Biochemist: What surface does this 73-residue minibinder cover? Its target is a bacterial HicB-like antitoxin domain protein.

Target: MKTFGRIYRAIVEPDDPKGFVAILPAIPGLVAHGDSEETAVGLLRELLRNRLVQLEGAGQSLPEDNIQIVWDEEDEEAGAKLITVEV

Starting binder: SLKDRREKGKRALIFVTPAYIDDNGEIVYSNPIIVKIKGLELTDEEIEQIVLDLQNISKEQLLSVSWERVDYQ

A model of the two together, with the target as the first chain:
Amino acid sequence: MKTFGRIYRAIVEPDDPKGFVAILPAIPGLVAHGDSEETAVGLLRELLRNRLVQLEGAGQSLPEDNIQIVWDEEDEEAGAKLITVEV
Amino acid sequence: SLKDRREKGKRALIFVTPAYIDDNGEIVYSNPIIVKIKGLELTDEEIEQIVLDLQNISKEQLLSVSWERVDYQ
């Protein structure tokens, strides 16, 4: 398994009508779904790893994750949470 | 308020890039701020107020605010 020694933040939240969605704010467009938070996050991690392999293979710098993220109380009450993903 | 305008099913990240004058008189081009919304439509004025609150600055210090919306499903 290829590792980059990097940590990125992900947002995981309930999906409608069921399941979970996970996104990676530092790389817009990376979105994964799963029947559980762990499944959605696990799939997101694989998408992230694949994207970093692609960027590295193209000689491009890897994105940083230093962006401030804001959401209101209603997202938090609906179950959105911020987690970390290692790759 | 942002809370009053929430609608189901429309998820997005709003990437807000402010430029402002800090308390030392220096121009700051900050990293983008990401605002997570679900079904919410933000006005330019609402985005501006978020920037003022997060950067703890007055409106007179704010030079510009640009933003882009990225939907996700």
């Amino acid at each position: 398994m290829k590792t980059f020694g990097r940590i990125y933040r992900a947002i995981v939240e309930p999906d409608d009508p069921k399941g979970f969605v996970a996104i990676l704010p530092a790389i817009p467009g990376l979105v994964a779904h799963g029947d559980s938070e762990e499944t959605a996050v696990g799939l997101l991690r694989e998408l992230l790893r694949n994207r970093l392999v692609q960027l590295e293979g193209a000689g491009q710098s890897l994105p940083e994750d230093n962006i401030q993220i804001v959401w209101d109380e209603e997202d938090e009450e609906a179950g959105a949470k911020l987690i970390t993903v290692e790759v | 308020s942002l809370k009053d305008r929430r609608e189901k099913g429309k998820r997005a990240l709003i990437f807000v890039t402010p430029a402002y004058i800090d308390d030392n008189g220096e121009i700051v081009y900050s990293n983008p701020i990401i605002v997570k919304i679900k079904g919410l439509e933000l006005t330019d004025e609402e985005i501006e107020q978020i920037v003022l609150d997060l950067q703890n600055i007055s409106k007179e210090q704010l030079l510009s605010v640009s933003w882009e919306r990225v939907d996700y499903q």

Structural biologist: It covers several strands and neighbouring loops. Binder I34, in strand 3, pairs its backbone with target Q68 and V70. Binder L13 and F15 rest on nonpolar residues, while R11 and K36 reach acidic ones. All structures and outcomes here are computed, not measured. Each trial edits the best binder so far, called the reference.

Biochemist: Up, down, or flat: binding after I33T and Q73V?

Structural biologist: Down, in the prediction. Binder I33 only grazes target I67, Q68 and V70, and Q73 grazes target V31 and H33. The variant cannot be placed reliably, and such light contacts don't explain why.

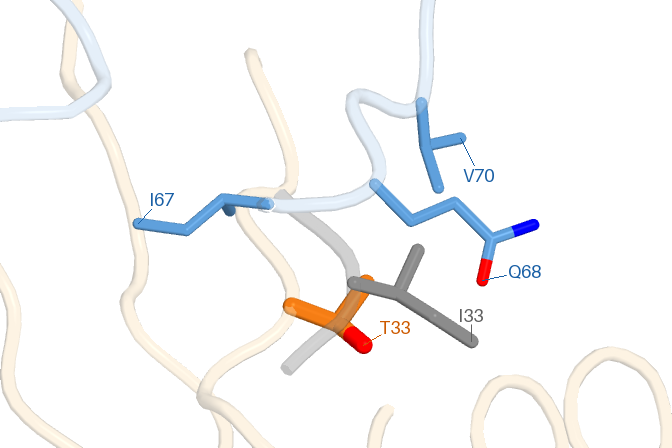
I33T beside target I67, Q68 and V70, with the old side chain gray, the new orange and target residues blue. The close-ups each come from a single predicted structure, whose polar contacts are dashed; the text counts only contacts that most of the models share.

Biochemist: After L2Q and Y72H, how well does it bind?

Structural biologist: Far less well, by prediction, with no dependable pose. L2 has no lasting contact, but Y72 hydrogen-bonds to target E13 and leans on I23. A shorter histidine might miss both, though neither edit is isolated.

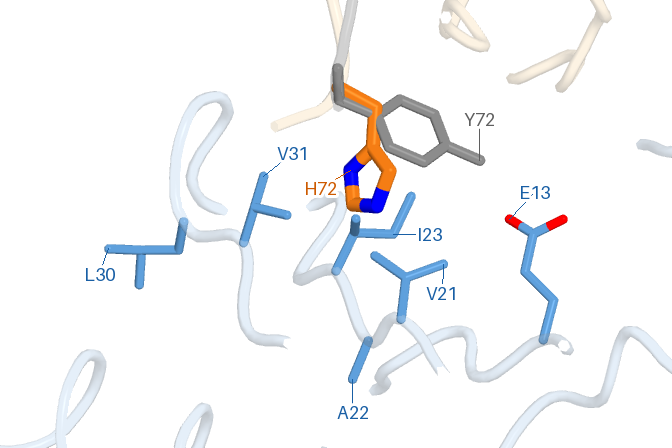
Y72H overlaid on the reference pose, near target E13, I23 and V31.

Biochemist: How would R6M and P32V change engagement with the target?

Structural biologist: Predicted engagement is about unchanged, so the reference stays. Position 6 makes no steady contact either way. Unlike proline, V32 has a backbone NH, and it gains a backbone hydrogen bond with target Q68, without evident benefit.

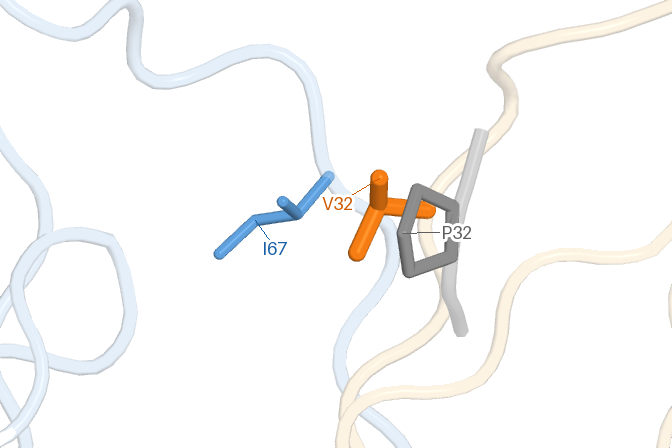
P32V beside target I67.

Biochemist: How would binding shift with K3R and K36E?

Structural biologist: It is expected to weaken greatly, leaving the pose uncertain. K3 has no regular partner. K36 lies against target I11 and W71 and forms salt bridges with E13 and D75, which would plausibly repel a glutamate.

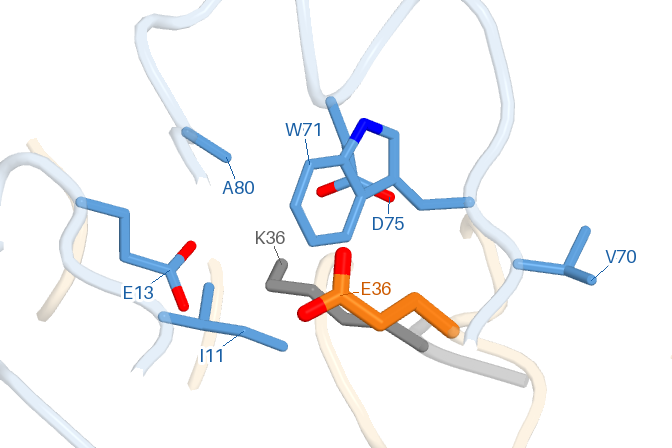
K36E overlaid on the reference pose, near target E13, W71 and D75.

Biochemist: Up, down, or flat after V35I and K36N?

Structural biologist: Down, as modelled, with no trustworthy placement. V35 only brushes target V70. Neutral asparagine cannot keep the lysine's salt bridges, though the bulkier I35 could also contribute.

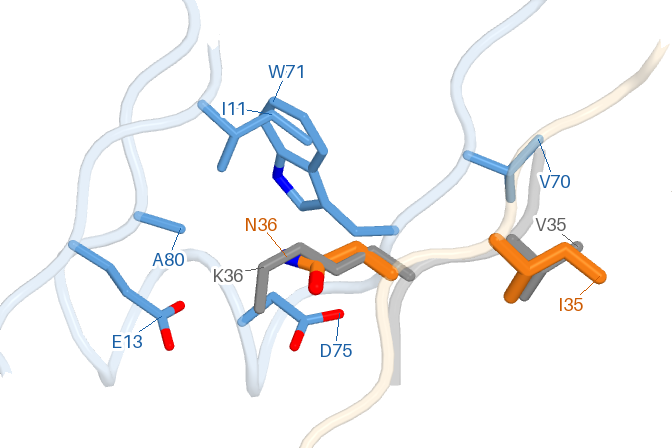
K36N and V35I near target E13, V70 and D75.

Biochemist: How well does it bind after K36P and L54K?

Structural biologist: Better, by prediction, making this the reference. P36 still touches target W71 but loses the salt bridges and backbone bond; K54 meets target V70 as leucine does. Binder R11 leaves target V21 and gains a salt bridge with E13, while binder V35 settles against target V70. These gains may compensate for losing K36.

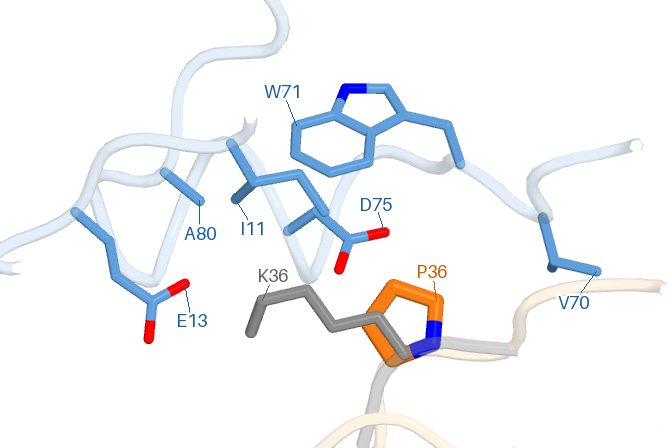
K36P among target I11, E13, W71 and D75.

Biochemist: What do N31H and K54H do to engagement?

Structural biologist: They weaken modelled engagement. H31 hydrogen-bonds to and rests against target N66, replacing a bond to its backbone, and H54 still touches target V70. The contacts give no clear cause.

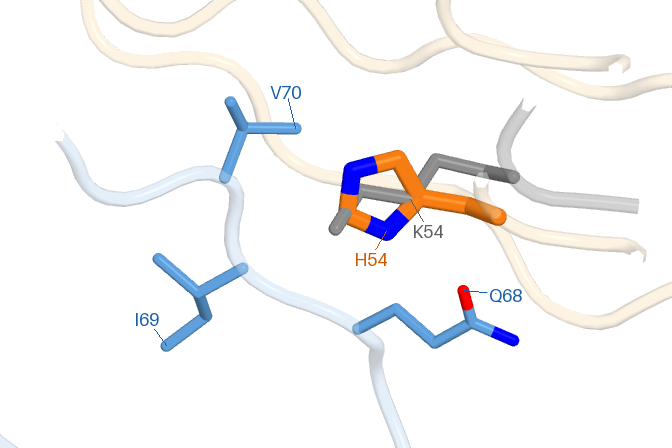
K54H beside target Q68, I69 and V70.

Biochemist: How would binding shift with I33T and K38G?

Structural biologist: It is predicted to fall sharply, with no settled pose. I33 lies against target Q68, and K38 against target E74. Threonine offers less nonpolar surface and glycine loosens the loop; either might matter.

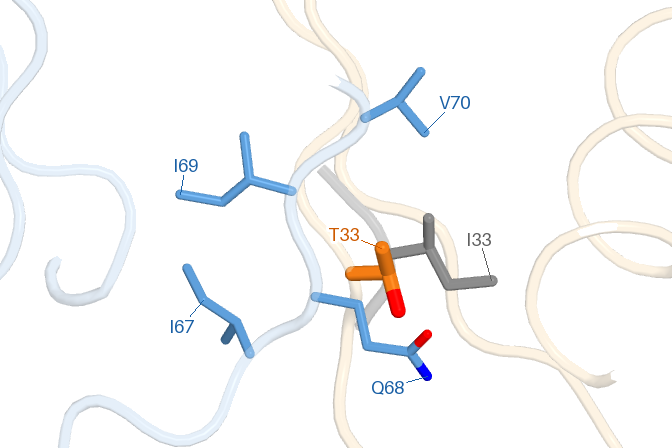
I33T overlaid on the reference pose, near target Q68 and V70.

Biochemist: Is binding up, down, or flat with R11K and D71F?

Structural biologist: Far down in the prediction, and the placement is unreliable. R11 bridges to target E13 and D75; lysine keeps the charge but may not span both as arginine's broad tip does. Binder D71 lacks steady contacts, though replacing it could disturb strand 4.

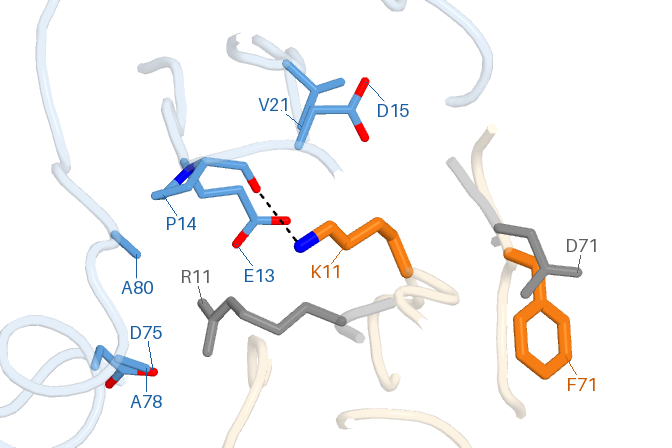
R11K and D71F with target E13, D15 and D75.

Biochemist: After N31Y and Q73P, how well does it bind?

Structural biologist: Less well, as computed. Y31 trades a bond to target N66's backbone for other contacts with that residue, and P73 only skims the target. Binder P36 and K38 gain contacts, but I34 loses target P25. No single cause stands out.

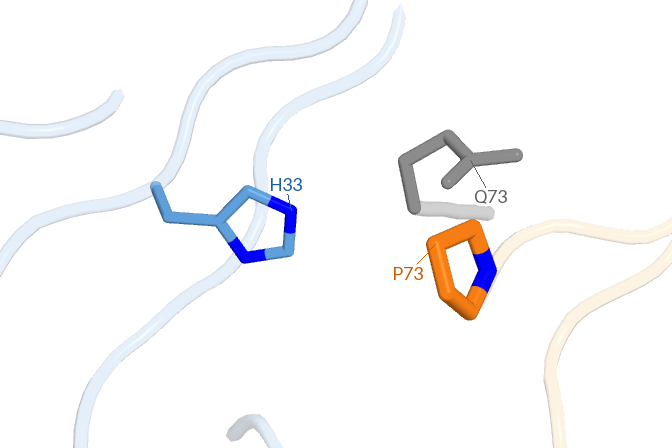
Q73P beside target H33.

Biochemist: How would R11H and I34N change engagement?

Structural biologist: They greatly weaken predicted engagement, and no convincing pose emerges. Mostly neutral histidine probably forfeits R11's salt bridges, while polar asparagine seems ill suited to I34's nonpolar partners, target P25, I67 and I69.

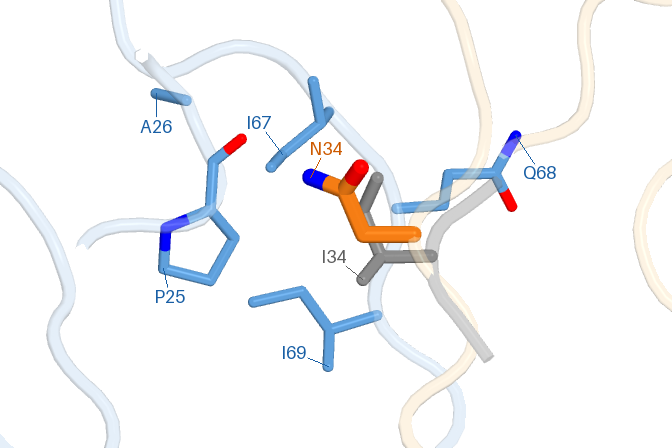
I34N overlaid on the reference pose, near target P25, I67 and I69.

Biochemist: How would binding shift with I33T alone?

Structural biologist: It is expected to weaken greatly, so this edit suffices to unsettle the pose. Threonine may replace isoleucine's packing against target Q68 poorly in this arrangement.

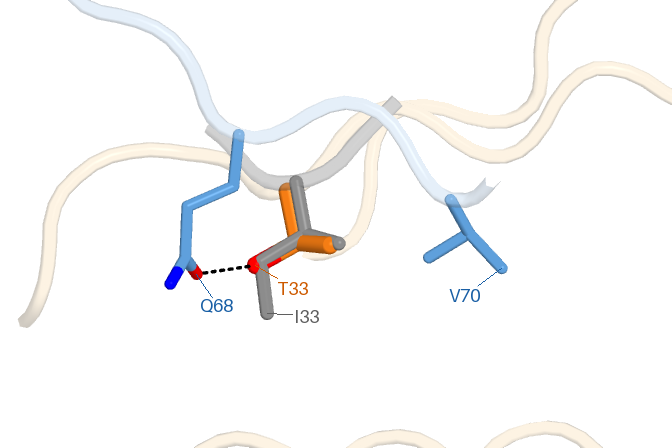
I33T beside target Q68 and V70.

Biochemist: Up, down, or flat after I34E and V70L in the binder?

Structural biologist: Far down, as modelled, without a reliable pose. Binder V70 has no consistent target contact. I34E puts a charge where target P25, I67 and I69 would bury it, making it the likelier cause.

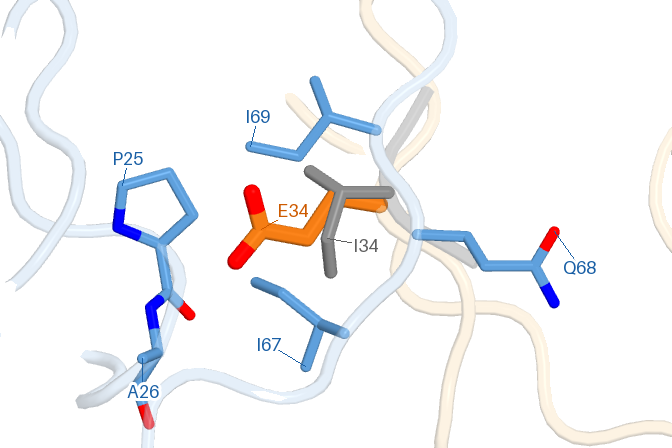
I34E overlaid on the reference pose, near target P25, I67 and I69.

Biochemist: How well does it bind with N31T and I33V?

Structural biologist: Less well, by prediction. T31 keeps the bond to target N66's backbone, and V33 still meets target Q68. Binder R6 gains salt bridges with target D72 and D75, while K54 loses target V70. These mixed changes leave the decline unexplained.

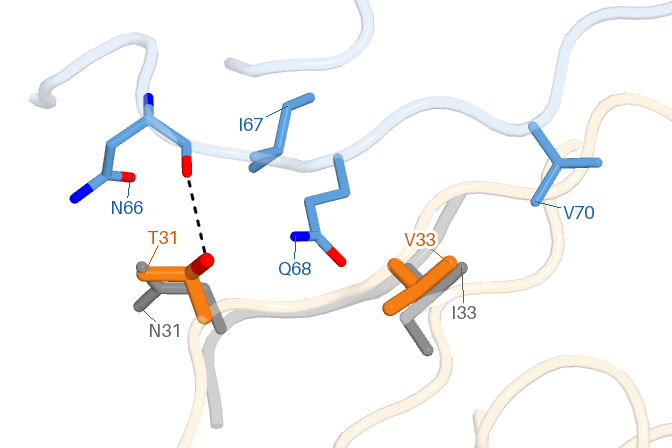
I33V and N31T near target N66 and Q68.

Biochemist: How would P32F and I37P change engagement?

Structural biologist: They strengthen predicted engagement, and both join the reference. The pose shifts: position 32 swaps its backbone bond to target Q68 for packing against Q68 and V70, and position 37, previously unengaged, meets target D72. Binder I33 now pairs with Q68's backbone, while I34 leaves target P25 and I67. The strand seems to find a better alignment, though neither edit can take sole credit.

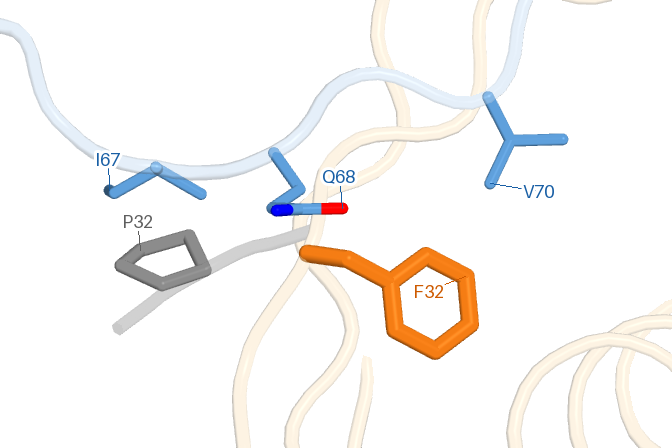
P32F beside target I67, Q68 and V70.

Biochemist: How would binding shift if the binder took on I33A?

Structural biologist: It is predicted to strengthen, giving a new reference. I33 touches target I67 and I69, with backbone bonds to Q68 and V70. A33 instead sits against target P25 and bonds to N66 and Q68, suggesting that a small side chain lets the strand slide along. Binder R6 also gains a salt bridge with target D72.

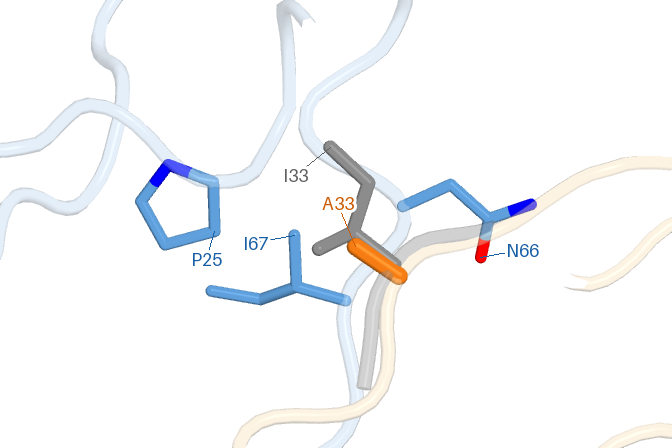
I33A near target P25, N66 and I67, with the old binder overlaid on the new pose.

Biochemist: Up, down, or flat with L13V and F15Y?

Structural biologist: Flat, as computed, so neither is kept. Both positions retain their partners, target P25 and P28 respectively. Y15 adds a hydrogen bond to P25's backbone, perhaps merely replacing one to water.

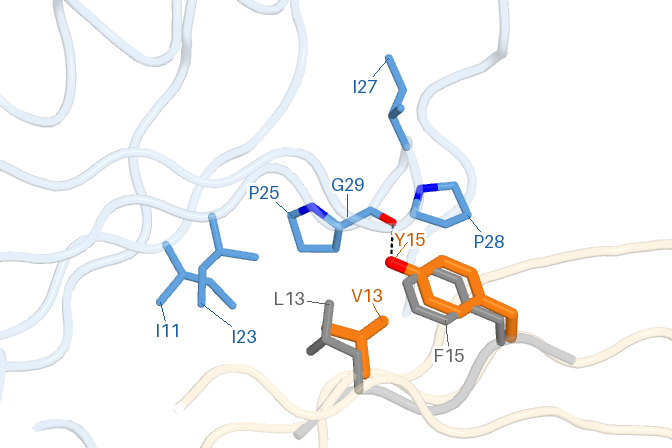
F15Y and L13V near target P25 and P28.

Biochemist: After A33T, how well does it bind?

Structural biologist: About as well, by prediction, so A33 stays. T33 keeps alanine's contacts and adds a hydrogen bond to target P25's backbone. Threonine is probably tolerated now because the shifted strand offers its hydroxyl a partner.

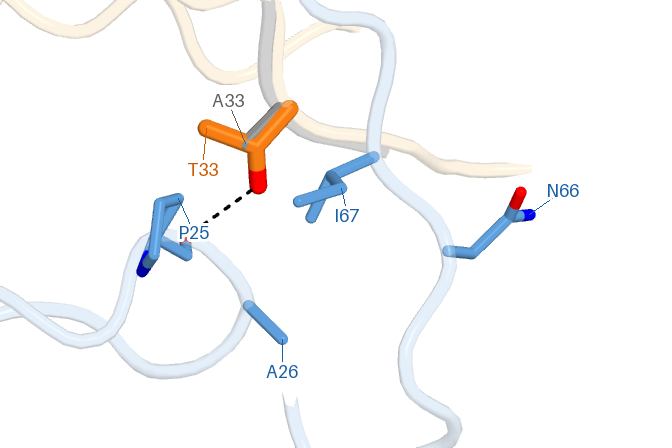
A33T beside target P25, A26 and N66.

Biochemist: Which design is best overall?

Structural biologist: The one carrying P32F, I33A, K36P, I37P and L54K. It is predicted to bind far better than the start, with a confidently modelled interface.

Final binder: SLKDRREKGKRALIFVTPAYIDDNGEIVYSNFAIVPPKGLELTDEEIEQIVLDKQNISKEQLLSVSWERVDYQ

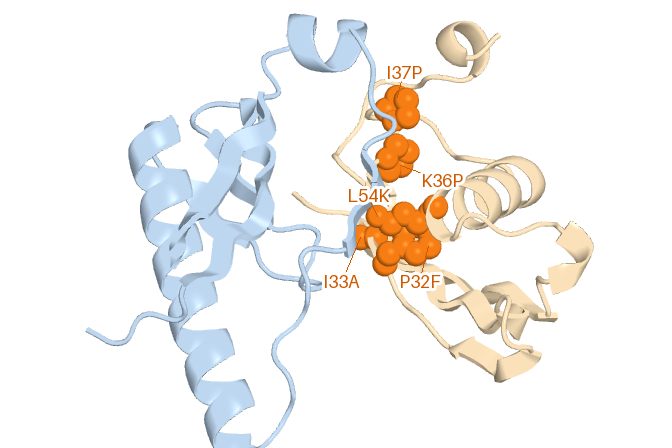
The whole final complex, with the target pale blue, the binder pale orange and side chains differing from the start as orange spheres.

Biochemist: What does this target want from a binder?

Structural biologist: The predictions favor a strand paired with the target backbone from N66 to W71. Along it, binder F32 lays a ring against target N66 and Q68, small A33 fits against P25, nonpolar V35 meets I11, P25 and I69, and P37 covers V70 and W71. Binder L13, F15 and Y72 supply nonpolar or aromatic cover for target P25, P28 and I23, while arginines at 6 and 11 complement target E13, D72, E74 and D75.

They disfavor acid at binder position 36, polar residues at 34 in the earlier alignment, and replacing R11 or Y72, although these warnings all come from paired edits. Extra hydrogen bonds alone promise little, and position 33 depends on alignment: isoleucine is favored before the strand shifts, alanine or threonine afterwards.